# An antibody Fv against a TumE family protein

The starting design was an antibody Fv, modelled against a toxin-antitoxin system TumE family protein from Oculatella sp. LEGE 06141.

Target, possibly a single domain: MLDGEIGCLGGLVIRVEKLIRIVSQDPQEPLVQTEWYAYNASLRNNHNIFRYDNQDEDFNFRLGHADPHHKHTFDWCTGNELSESPLWVGAEKWPTLGDVLHELEDWYWKHKELLSNPEDYPELDLR

Starting design: VH: EVQLQQSGAELVKAGASVKLSCPASGLTSTNYKMHWVKQRPEQGLEWIGRIEPSKNIKKFDPKFQGKATITADTSSNTAYLQLSSLTSEDTAVYYCARLDDDGELYWGQGTTLTVSS VL: DIQMTQSSSSFSVSLGDRVTITCKATEDIKENLAWYQQKPGSAPRLLISGADILETGVPSRFSGSGSGKDYTLSITSLQTEDVATYYCQQYLSSIWTFGGGTKLEIK

The predicted pose of the binder on its target:
């Protein structure tokens, strides 16, 4: 279980949750797979901006989707999920953590002048 | 057994706001969605929106954006529906409905809201 | 935006009848359909999910069927406690949409 927070410029944060399982039949070469993940970008202690995960907790988990990988998008001013959300992103297109960081950086530069503290650099909790 | 014990009937003047509560008991899961549903007298069911507290996800029917606010207090296991700028159109019974991560669905008994002029 | 239509707003029925209630979606909802029973003064009660999966404690005289856009709820050998209003609901999209309801009344 990997669980942590990455502080970004402008008071933005990414919450990371990831479960990895060992699935190797060869004890000399362990193979790992990601069982589930969530990458959640938000204003610090405030509204979501976007979220990638592979979790589904509605009635739909009984019938399933062929592709569990999806992106949630939000109105960052109200915190409400947008009407077109979620978007199914596909097993070949789900992001790495680096992709998520780049997307949030692009979001910051687009919205910098609308943020109350655009120069804020959050303290990293390295403990 | 999960039970949703909604707050009692409300009589409120037009133009005011109201906050309805949906405390839960008998919980076996911490991961859930709370839905709110409106039913006007002699009318059908209308979905207002939902909150997923663990993920900070909220979604509303467009008709209720700006009218309704949904919140949750995890320390008291209570979800709330706030309605603003009340009109006679807001006179209805309001239900909370809890969907747990095992797929089980539980309904509250409903709260009657009456908006007076 | 997926809309749900129940073509009949009410039926006059007799005890022991077979009753069929229909529900139509504006789009293929891939069996993501629930049926609810509601009696006056009470919350809705979930009867069926997945178009045909009977919820625990629901009498076997209730059954659901359908696919695509067209769904039905059937009640065989109607009992007095079955007098209620019945709603269909889609949950394929990330929102819930209810049908207008069908009320059963005893002749």
């Amino acid at each position: 279980m990997l669980d942590g927070e990455i502080g970004c410029l402008g008071g933005l944060v990414i919450r990371v949750e990831k479960l990895i399982r060992i699935v190797s039949q060869d004890p000399q070469e362990p193979l790992v797979q990601t069982e589930w993940y969530a990458y959640n970008a938000s204003l610090r202690n405030n509204h979501n901006i976007f979220r990638y995960d592979n979790q589904d907790e509605d009635f739909n988990f009984r019938l399933g989707h062929a592709d569990p990988h999806h992106k949630h998008t939000f109105d960052w001013c109200t915190g409400n999920e947008l009407s077109e959300s979620p978007l199914w992103v596909g097993a070949e297109k789900w992001p790495t953590l680096g992709d998520v960081l780049h997307e949030l950086e692009d979001w910051y530069w687009k919205h910098k002048e609308l943020l109350s503290n655009p120069e804020d650099y959050p303290e990293l909790d390295l403990r | 057994e999960v039970q949703l014990q909604q707050s009692g009937a409300e009589l409120v003047k037009a133009g005011a706001s109201v906050k309805l509560s949906c405390p839960a008991s008998g919980l076996t899961s911490t991961n859930y969605k709370m839905h709110w549903v409106k039913q006007r007298p002699e009318q059908g069911l209308e979905w207002i929106g939902r909150i997923e507290p663990s993920k900070n996800i909220k979604k509303f029917d467009p008709k209720f954006q700006g009218k309704a606010t949904i919140t949750a207090d995890t320390s008291s296991n209570t979800a709330y529906l706030q309605l603003s700028s009340l009109t006679s159109e807001d006179t209805a019974v309001y239900y909370c409905a809890r969907l747990d991560d095992d797929g089980e669905l539980y309904w509250g008994q409903g709260t009657t809201l009456t908006v007076s002029s | 935006d997926i809309q749900m239509t129940q073509s009949s707003s009410s039926f006059s029925v007799s005890l022991g009848d077979r009753v069929t209630i229909t529900c139509k979606a504006t789009e293929d909802i891939k069996e993501n359909l629930a049926w609810y029973q509601q009696k006056p003064g009470s919350a809705p009660r979930l009867l069926i999910s997945g178009a045909d999966i009977l919820e625990t404690g629901v009498p076997s005289r209730f059954s659901g069927s359908g696919s695509g856009k067209d769904y039905t709820l059937s009640i065989t050998s109607l009992q007095t406690e079955d007098v209620a209003t019945y709603y269909c609901q889609q949950y394929l999209s990330s929102i819930w949409t209810f049908g207008g309801g069908t009320k059963l009344e005893i002749k």

Binder residues carry the prefix H: (heavy) or L: (light), and target residues have none. Numbering is sequential along each chain, not by an antibody scheme. All structures and binding changes here were computed, not measured.

CDR-H2 made most of the starting contacts, reaching N48, R51 and F74 and hydrogen bonding to the backbone of E81. H:L99, H:L105 and L:Y91 gathered around F59 in a target loop, while H:K33 and H:R50 formed salt bridges with D58 and E81. Each design was compared with the template, meaning the best design up to that point.

## Around the F59 loop

The first substitution was L:Y91→F, at a tyrosine that rested against F59. On this prediction, it would make binding no different, so the template stayed. The phenylalanine reached D58 and F61 as well as F59, but the wider contact brought no evident gain. The hydroxyl seemed dispensable.

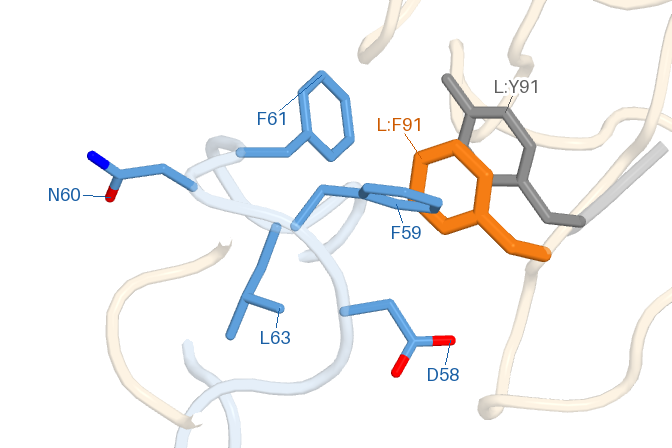
L:Y91→F near D58, F59 and F61, with the old side chain gray, the new one orange and target residues blue. These views use one predicted model apiece and draw its polar contacts as dashes; the text counts only contacts that most of the models share.

L:E31→K reversed the charge of a residue that only grazed L63. It seemed binding-neutral in the model and was not kept. The lysine grazed L63 too, and with no charged partner in contact, the sign probably mattered little.

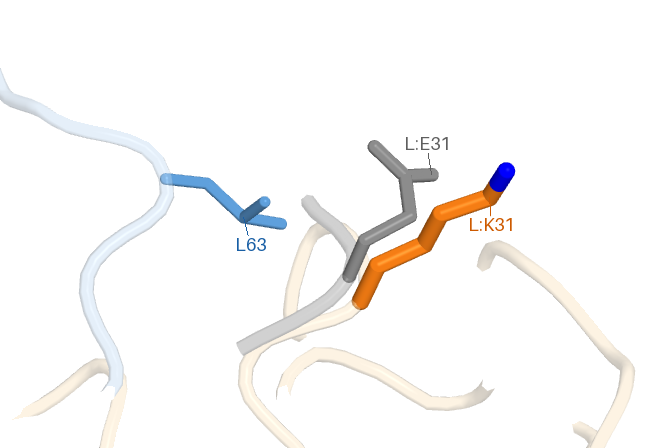
L:E31→K beside L63.

H:G103→L/L:K30→R/L:S94→T changed three lightly engaged residues, near F59 and F61, L63, and S85 and P86 respectively. Per the calculation, the set appeared neutral, leaving the template unchanged. The leucine settled against F59, the threonine met P86 and the arginine brushed H65. However, the pose shifted, H:L105 and L:Y91 left F59, and H:R50 lost E81, so gains and losses may have cancelled.

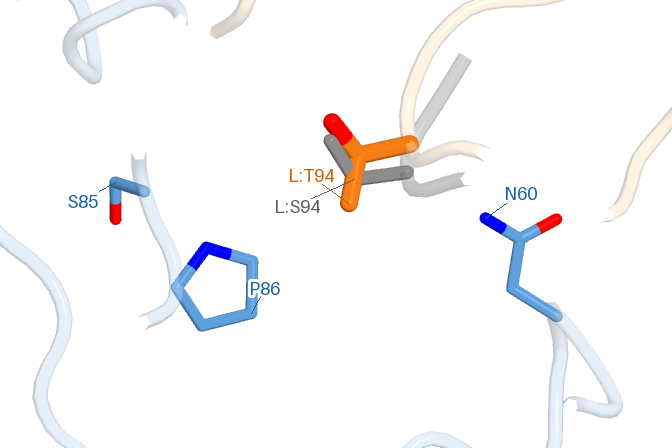
L:S94→T with N60, S85 and P86.

H:L99→F enlarged a side chain lying against D58 and F59. Predicted binding was about the same, and the leucine stayed. The ring kept the same partners, while the light chain picked up R62 and N60. Apparently either hydrophobic side chain could serve here.

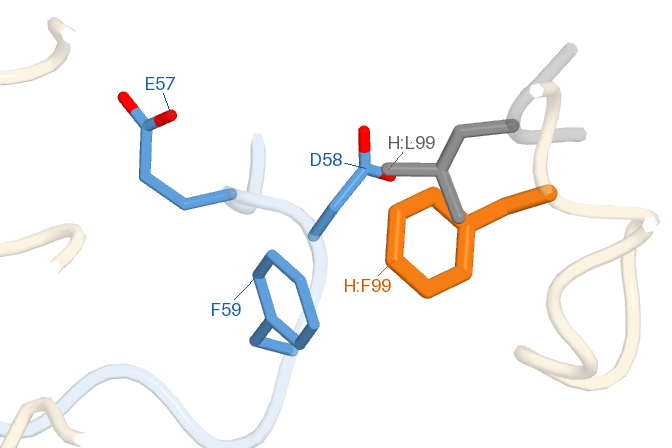
H:L99→F with E57, D58 and F59.

## CDR-H2 and the target's strands

H:I57→V removed one methylene from a residue nestled against H72, F74 and E81. At a quick computational pass, this seemed to hurt binding badly, and it was dropped. The model could not place the binder reliably, so there were no new contacts to interpret. Isoleucine's extra reach may have been needed to seat CDR-H2.

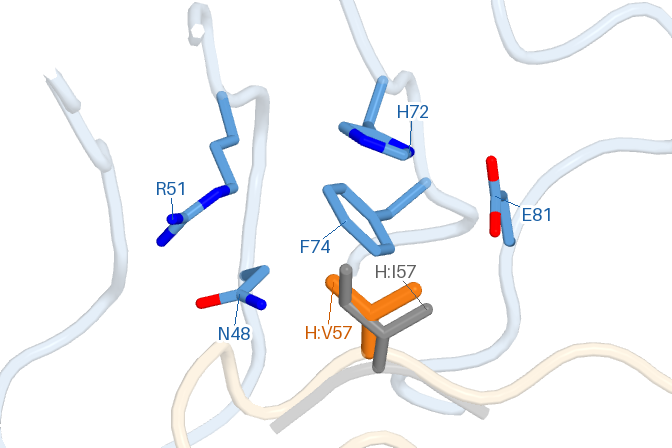
H:I57→V among R51, H72, F74 and E81.

H:K55→W replaced a lysine that hydrogen bonded to Q55 and, through its backbone, to N48, and lay against the like-charged R51. In the model it appeared to boost binding, and it became the template. The tryptophan kept the N48 bond and spread across R15, E17, A38, N40 and R51. H:S54 gained a backbone bond to R15, and H:I57 traded H72 for R51. The likely explanation is that the indole covered a broad strand surface while removing repulsion, since arginines often stack well against aromatic rings.

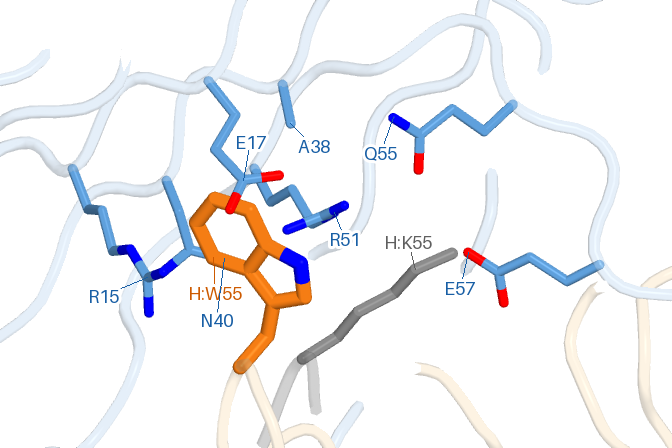
H:K55→W with R15, E17, A38, N40 and R51.

Next came H:E52→P/H:N56→G/L:L92→A. The glutamate had sat near the like-charged E57, the asparagine's backbone had bonded to N48, and the leucine had skimmed D58. On this prediction, binding would be far weaker, and the set was discarded. No trustworthy pose emerged. Proline restricts a backbone and glycine loosens it, so CDR-H2 may have lost its shape, though no single substitution could be blamed.

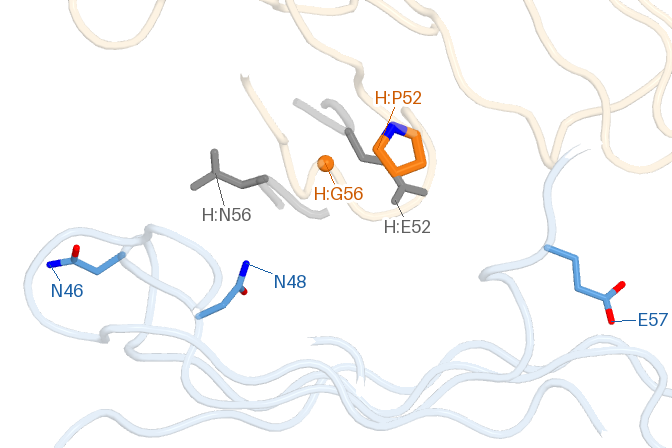
H:E52→P/H:N56→G near N46, N48 and E57.

## The E81 strand and the light-chain loops

In H:K58→R/L:K30→D/L:Y91→F, the heavy-chain lysine had paired backbone to backbone with E81, the light-chain lysine had touched G64, and the tyrosine had touched D58 and F59. The combination seemed to help predicted binding and became the template. The arginine kept the pairing and added hydrogen bonds to N80 and the T78 backbone. The aspartate met H65, the phenylalanine added F61, and CDR-H3 gained backbone bonds to N60. Arginine's branched donor group is a plausible contributor, particularly as L:Y91→F alone had been neutral earlier, but its effect was never isolated.

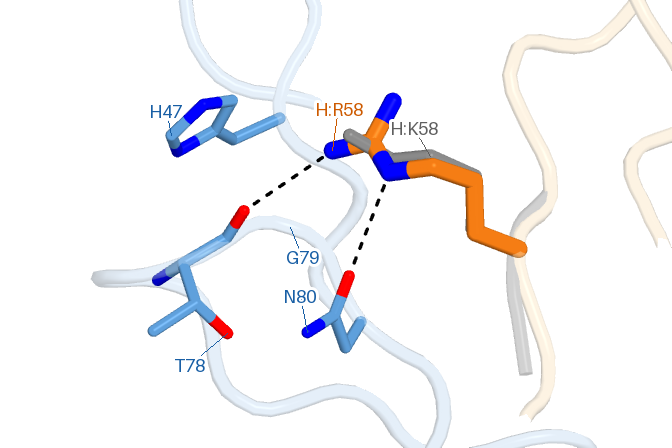
H:K58→R beside T78, G79 and N80.

H:L99→I/L:F91→M/L:S94→L altered two residues contacting D58 and F59 (L:F91 also reached F61), plus a serine hydrogen bonded to D58. Per the calculation, it appeared to compromise binding and was not kept. The isoleucine retained only D58, the methionine only F59, and the leucine lay against E57. The H:K33 salt bridge and the CDR-H3 bonds to N60 also disappeared. A looser hold on the whole loop probably explained the decline.

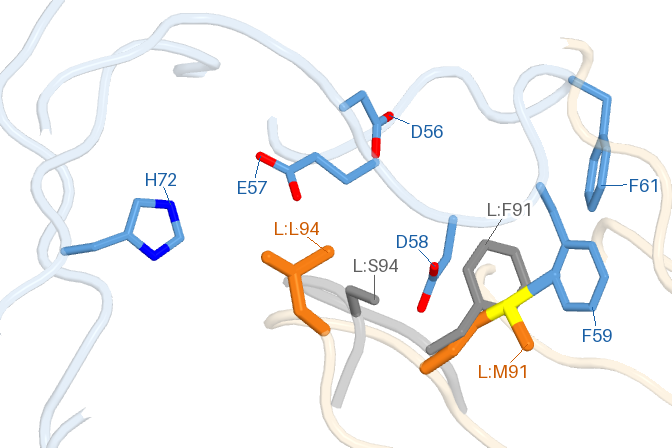
L:F91→M/L:S94→L near E57, D58, F59 and F61.

L:N32→G/L:D52→S/L:L92→K changed an asparagine resting on F61 and two residues without steady target contact. The prediction was stronger binding, and this became the template. The lysine bonded to the L63 backbone and lay along H65, the glycine just brushed F61, and the serine remained out of contact. L:F91 gained L63, L:W96 gained F59 and L:S94 bonded to the S85 backbone, although the H:K33 and H:R50 salt bridges were lost. Glycine may have made room for the loop while lysine secured it, but their shares could not be separated.

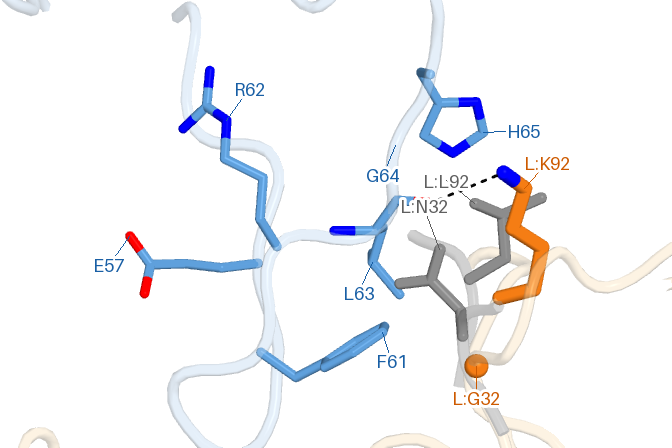
L:N32→G/L:L92→K with F61, L63, G64 and H65.

## Contacts at R15 and N60

H:S54→T added a methyl to a residue whose backbone bonded to R15. It seemed to hurt binding in the model, so the serine stayed. The R15 bond survived, but L:K92 lost its bond to L63. The local contacts did not explain the result.

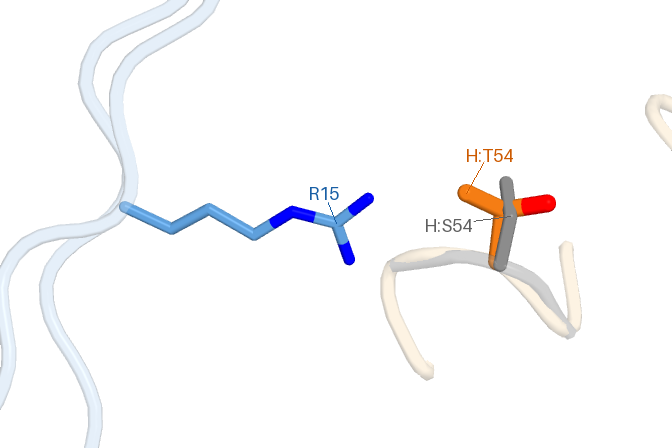
H:S54→T beside R15.

H:D102→S replaced an aspartate whose backbone bonded to N60. Computationally it appeared neutral, and the template stood. The serine made only glancing contact with N60, suggesting that neither the bond nor the charge was essential.

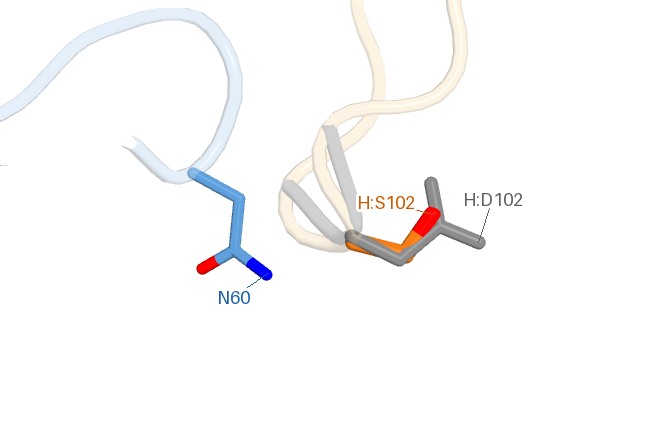
H:D102→S beside N60.

## The P86 and F61 surfaces

H:K59→R/L:D30→P/L:S94→I came next. The lysine had touched E81 and bonded to the L82 and S85 backbones, the aspartate had skimmed F61, L63 and G64, and the serine had bonded to S85 and touched P86. On this prediction, binding would be weaker, so the set was dropped. The arginine added an E81 salt bridge and an S83 bond, the proline met G64, and the isoleucine touched E57 and P86. Meanwhile, the serine's bond vanished, L:K92 lost L63 and H65, and L:E31 lost F61. Those light-chain losses probably outweighed the gains.

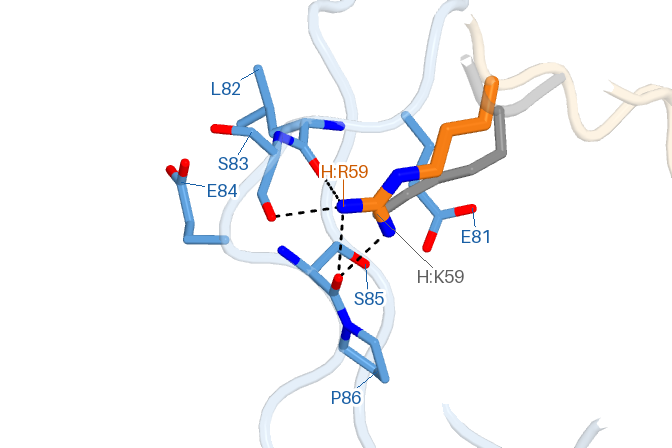
H:K59→R with E81, L82, S83 and S85.

L:G32→A added a methyl where glycine had lightly touched F61. It seemed to hurt predicted binding and was not kept. The alanine grazed L63 instead, L:E31 and L:I53 lost F61, and L:F91 lost D58. Asparagine had fitted here in earlier templates, so the need for space may have been specific to this arrangement.

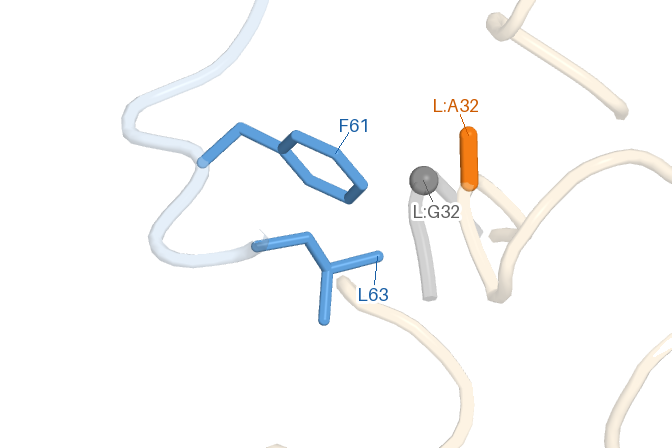
L:G32→A near F61 and L63.

H:N56→G/H:L105→I/L:S49→R changed an asparagine bonded to N46 and N48 and two residues lying against F59. Per the calculation, it appeared to compromise binding severely and was discarded. The pose shifted, and the glycine kept only the N48 bond. The isoleucine brushed F61, the arginine leaned on F61, and L:L46 also left F59. Disrupting the F59 pocket was a likely cause, though H:N56→G had appeared in another large decline and remained suspect.

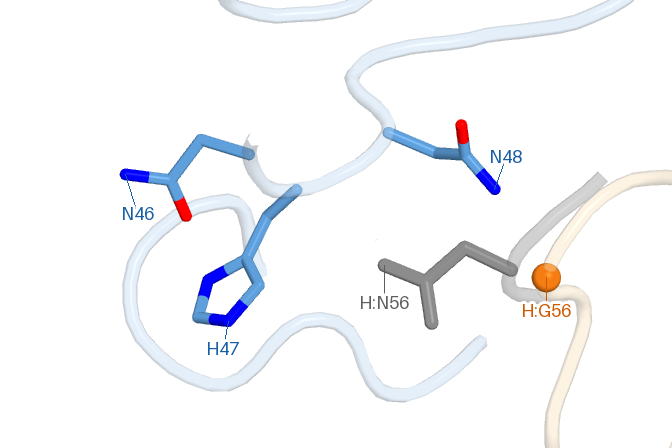
H:N56→G with N46, H47 and N48.

## What the target wants

The best design carried H:K55→W/H:K58→R/L:K30→D/L:N32→G/L:D52→S/L:Y91→F/L:L92→K. Its predicted binding was far better than the start's, with a confidently modelled interface.

Final design: VH: EVQLQQSGAELVKAGASVKLSCPASGLTSTNYKMHWVKQRPEQGLEWIGRIEPSWNIRKFDPKFQGKATITADTSSNTAYLQLSSLTSEDTAVYYCARLDDDGELYWGQGTTLTVSS VL: DIQMTQSSSSFSVSLGDRVTITCKATEDIDEGLAWYQQKPGSAPRLLISGASILETGVPSRFSGSGSGKDYTLSITSLQTEDVATYYCQQFKSSIWTFGGGTKLEIK

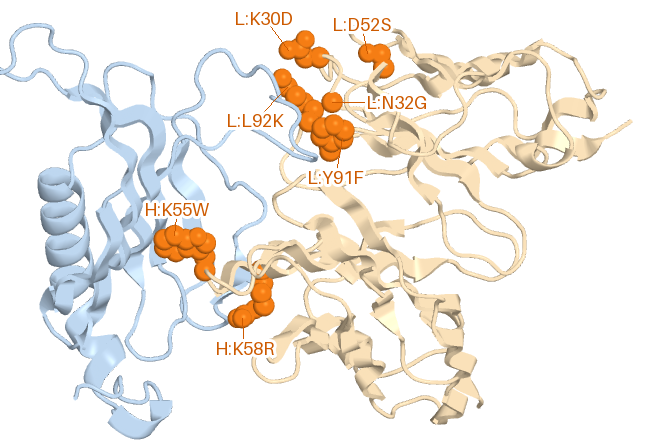
The final complex, with the target pale blue, the binder pale orange and side chains that differ from the start as orange spheres.

On the strands, the predictions favored tryptophan at H:55 over the R15 to R51 surface and isoleucine at H:57 against F74, with serine retained at H:54. Single substitutions supported all three. With less certainty, they favored asparagine at H:56, and arginine at H:58 and lysine at H:59 donating hydrogen bonds along the stretch from T78 to S85.

At the F59 loop, they favored a largely hydrophobic pocket built from H:L99, H:L105, L:L46, L:W96 and an aromatic at L:91, with a small L:S49 alongside. Glycine at L:32, lysine reaching the L63 backbone from L:92, and serine at L:94 completed the preferred arrangement.

The changes to avoid were shortening H:I57, enlarging H:S54 or L:G32, and combinations that put proline or glycine into CDR-H2 or pulled side chains off F59. Bulky hydrophobics at L:94 also appeared only in designs predicted to be weaker. Extra salt bridges were a poor guide, and the predictions tracked close fit at these two surfaces better.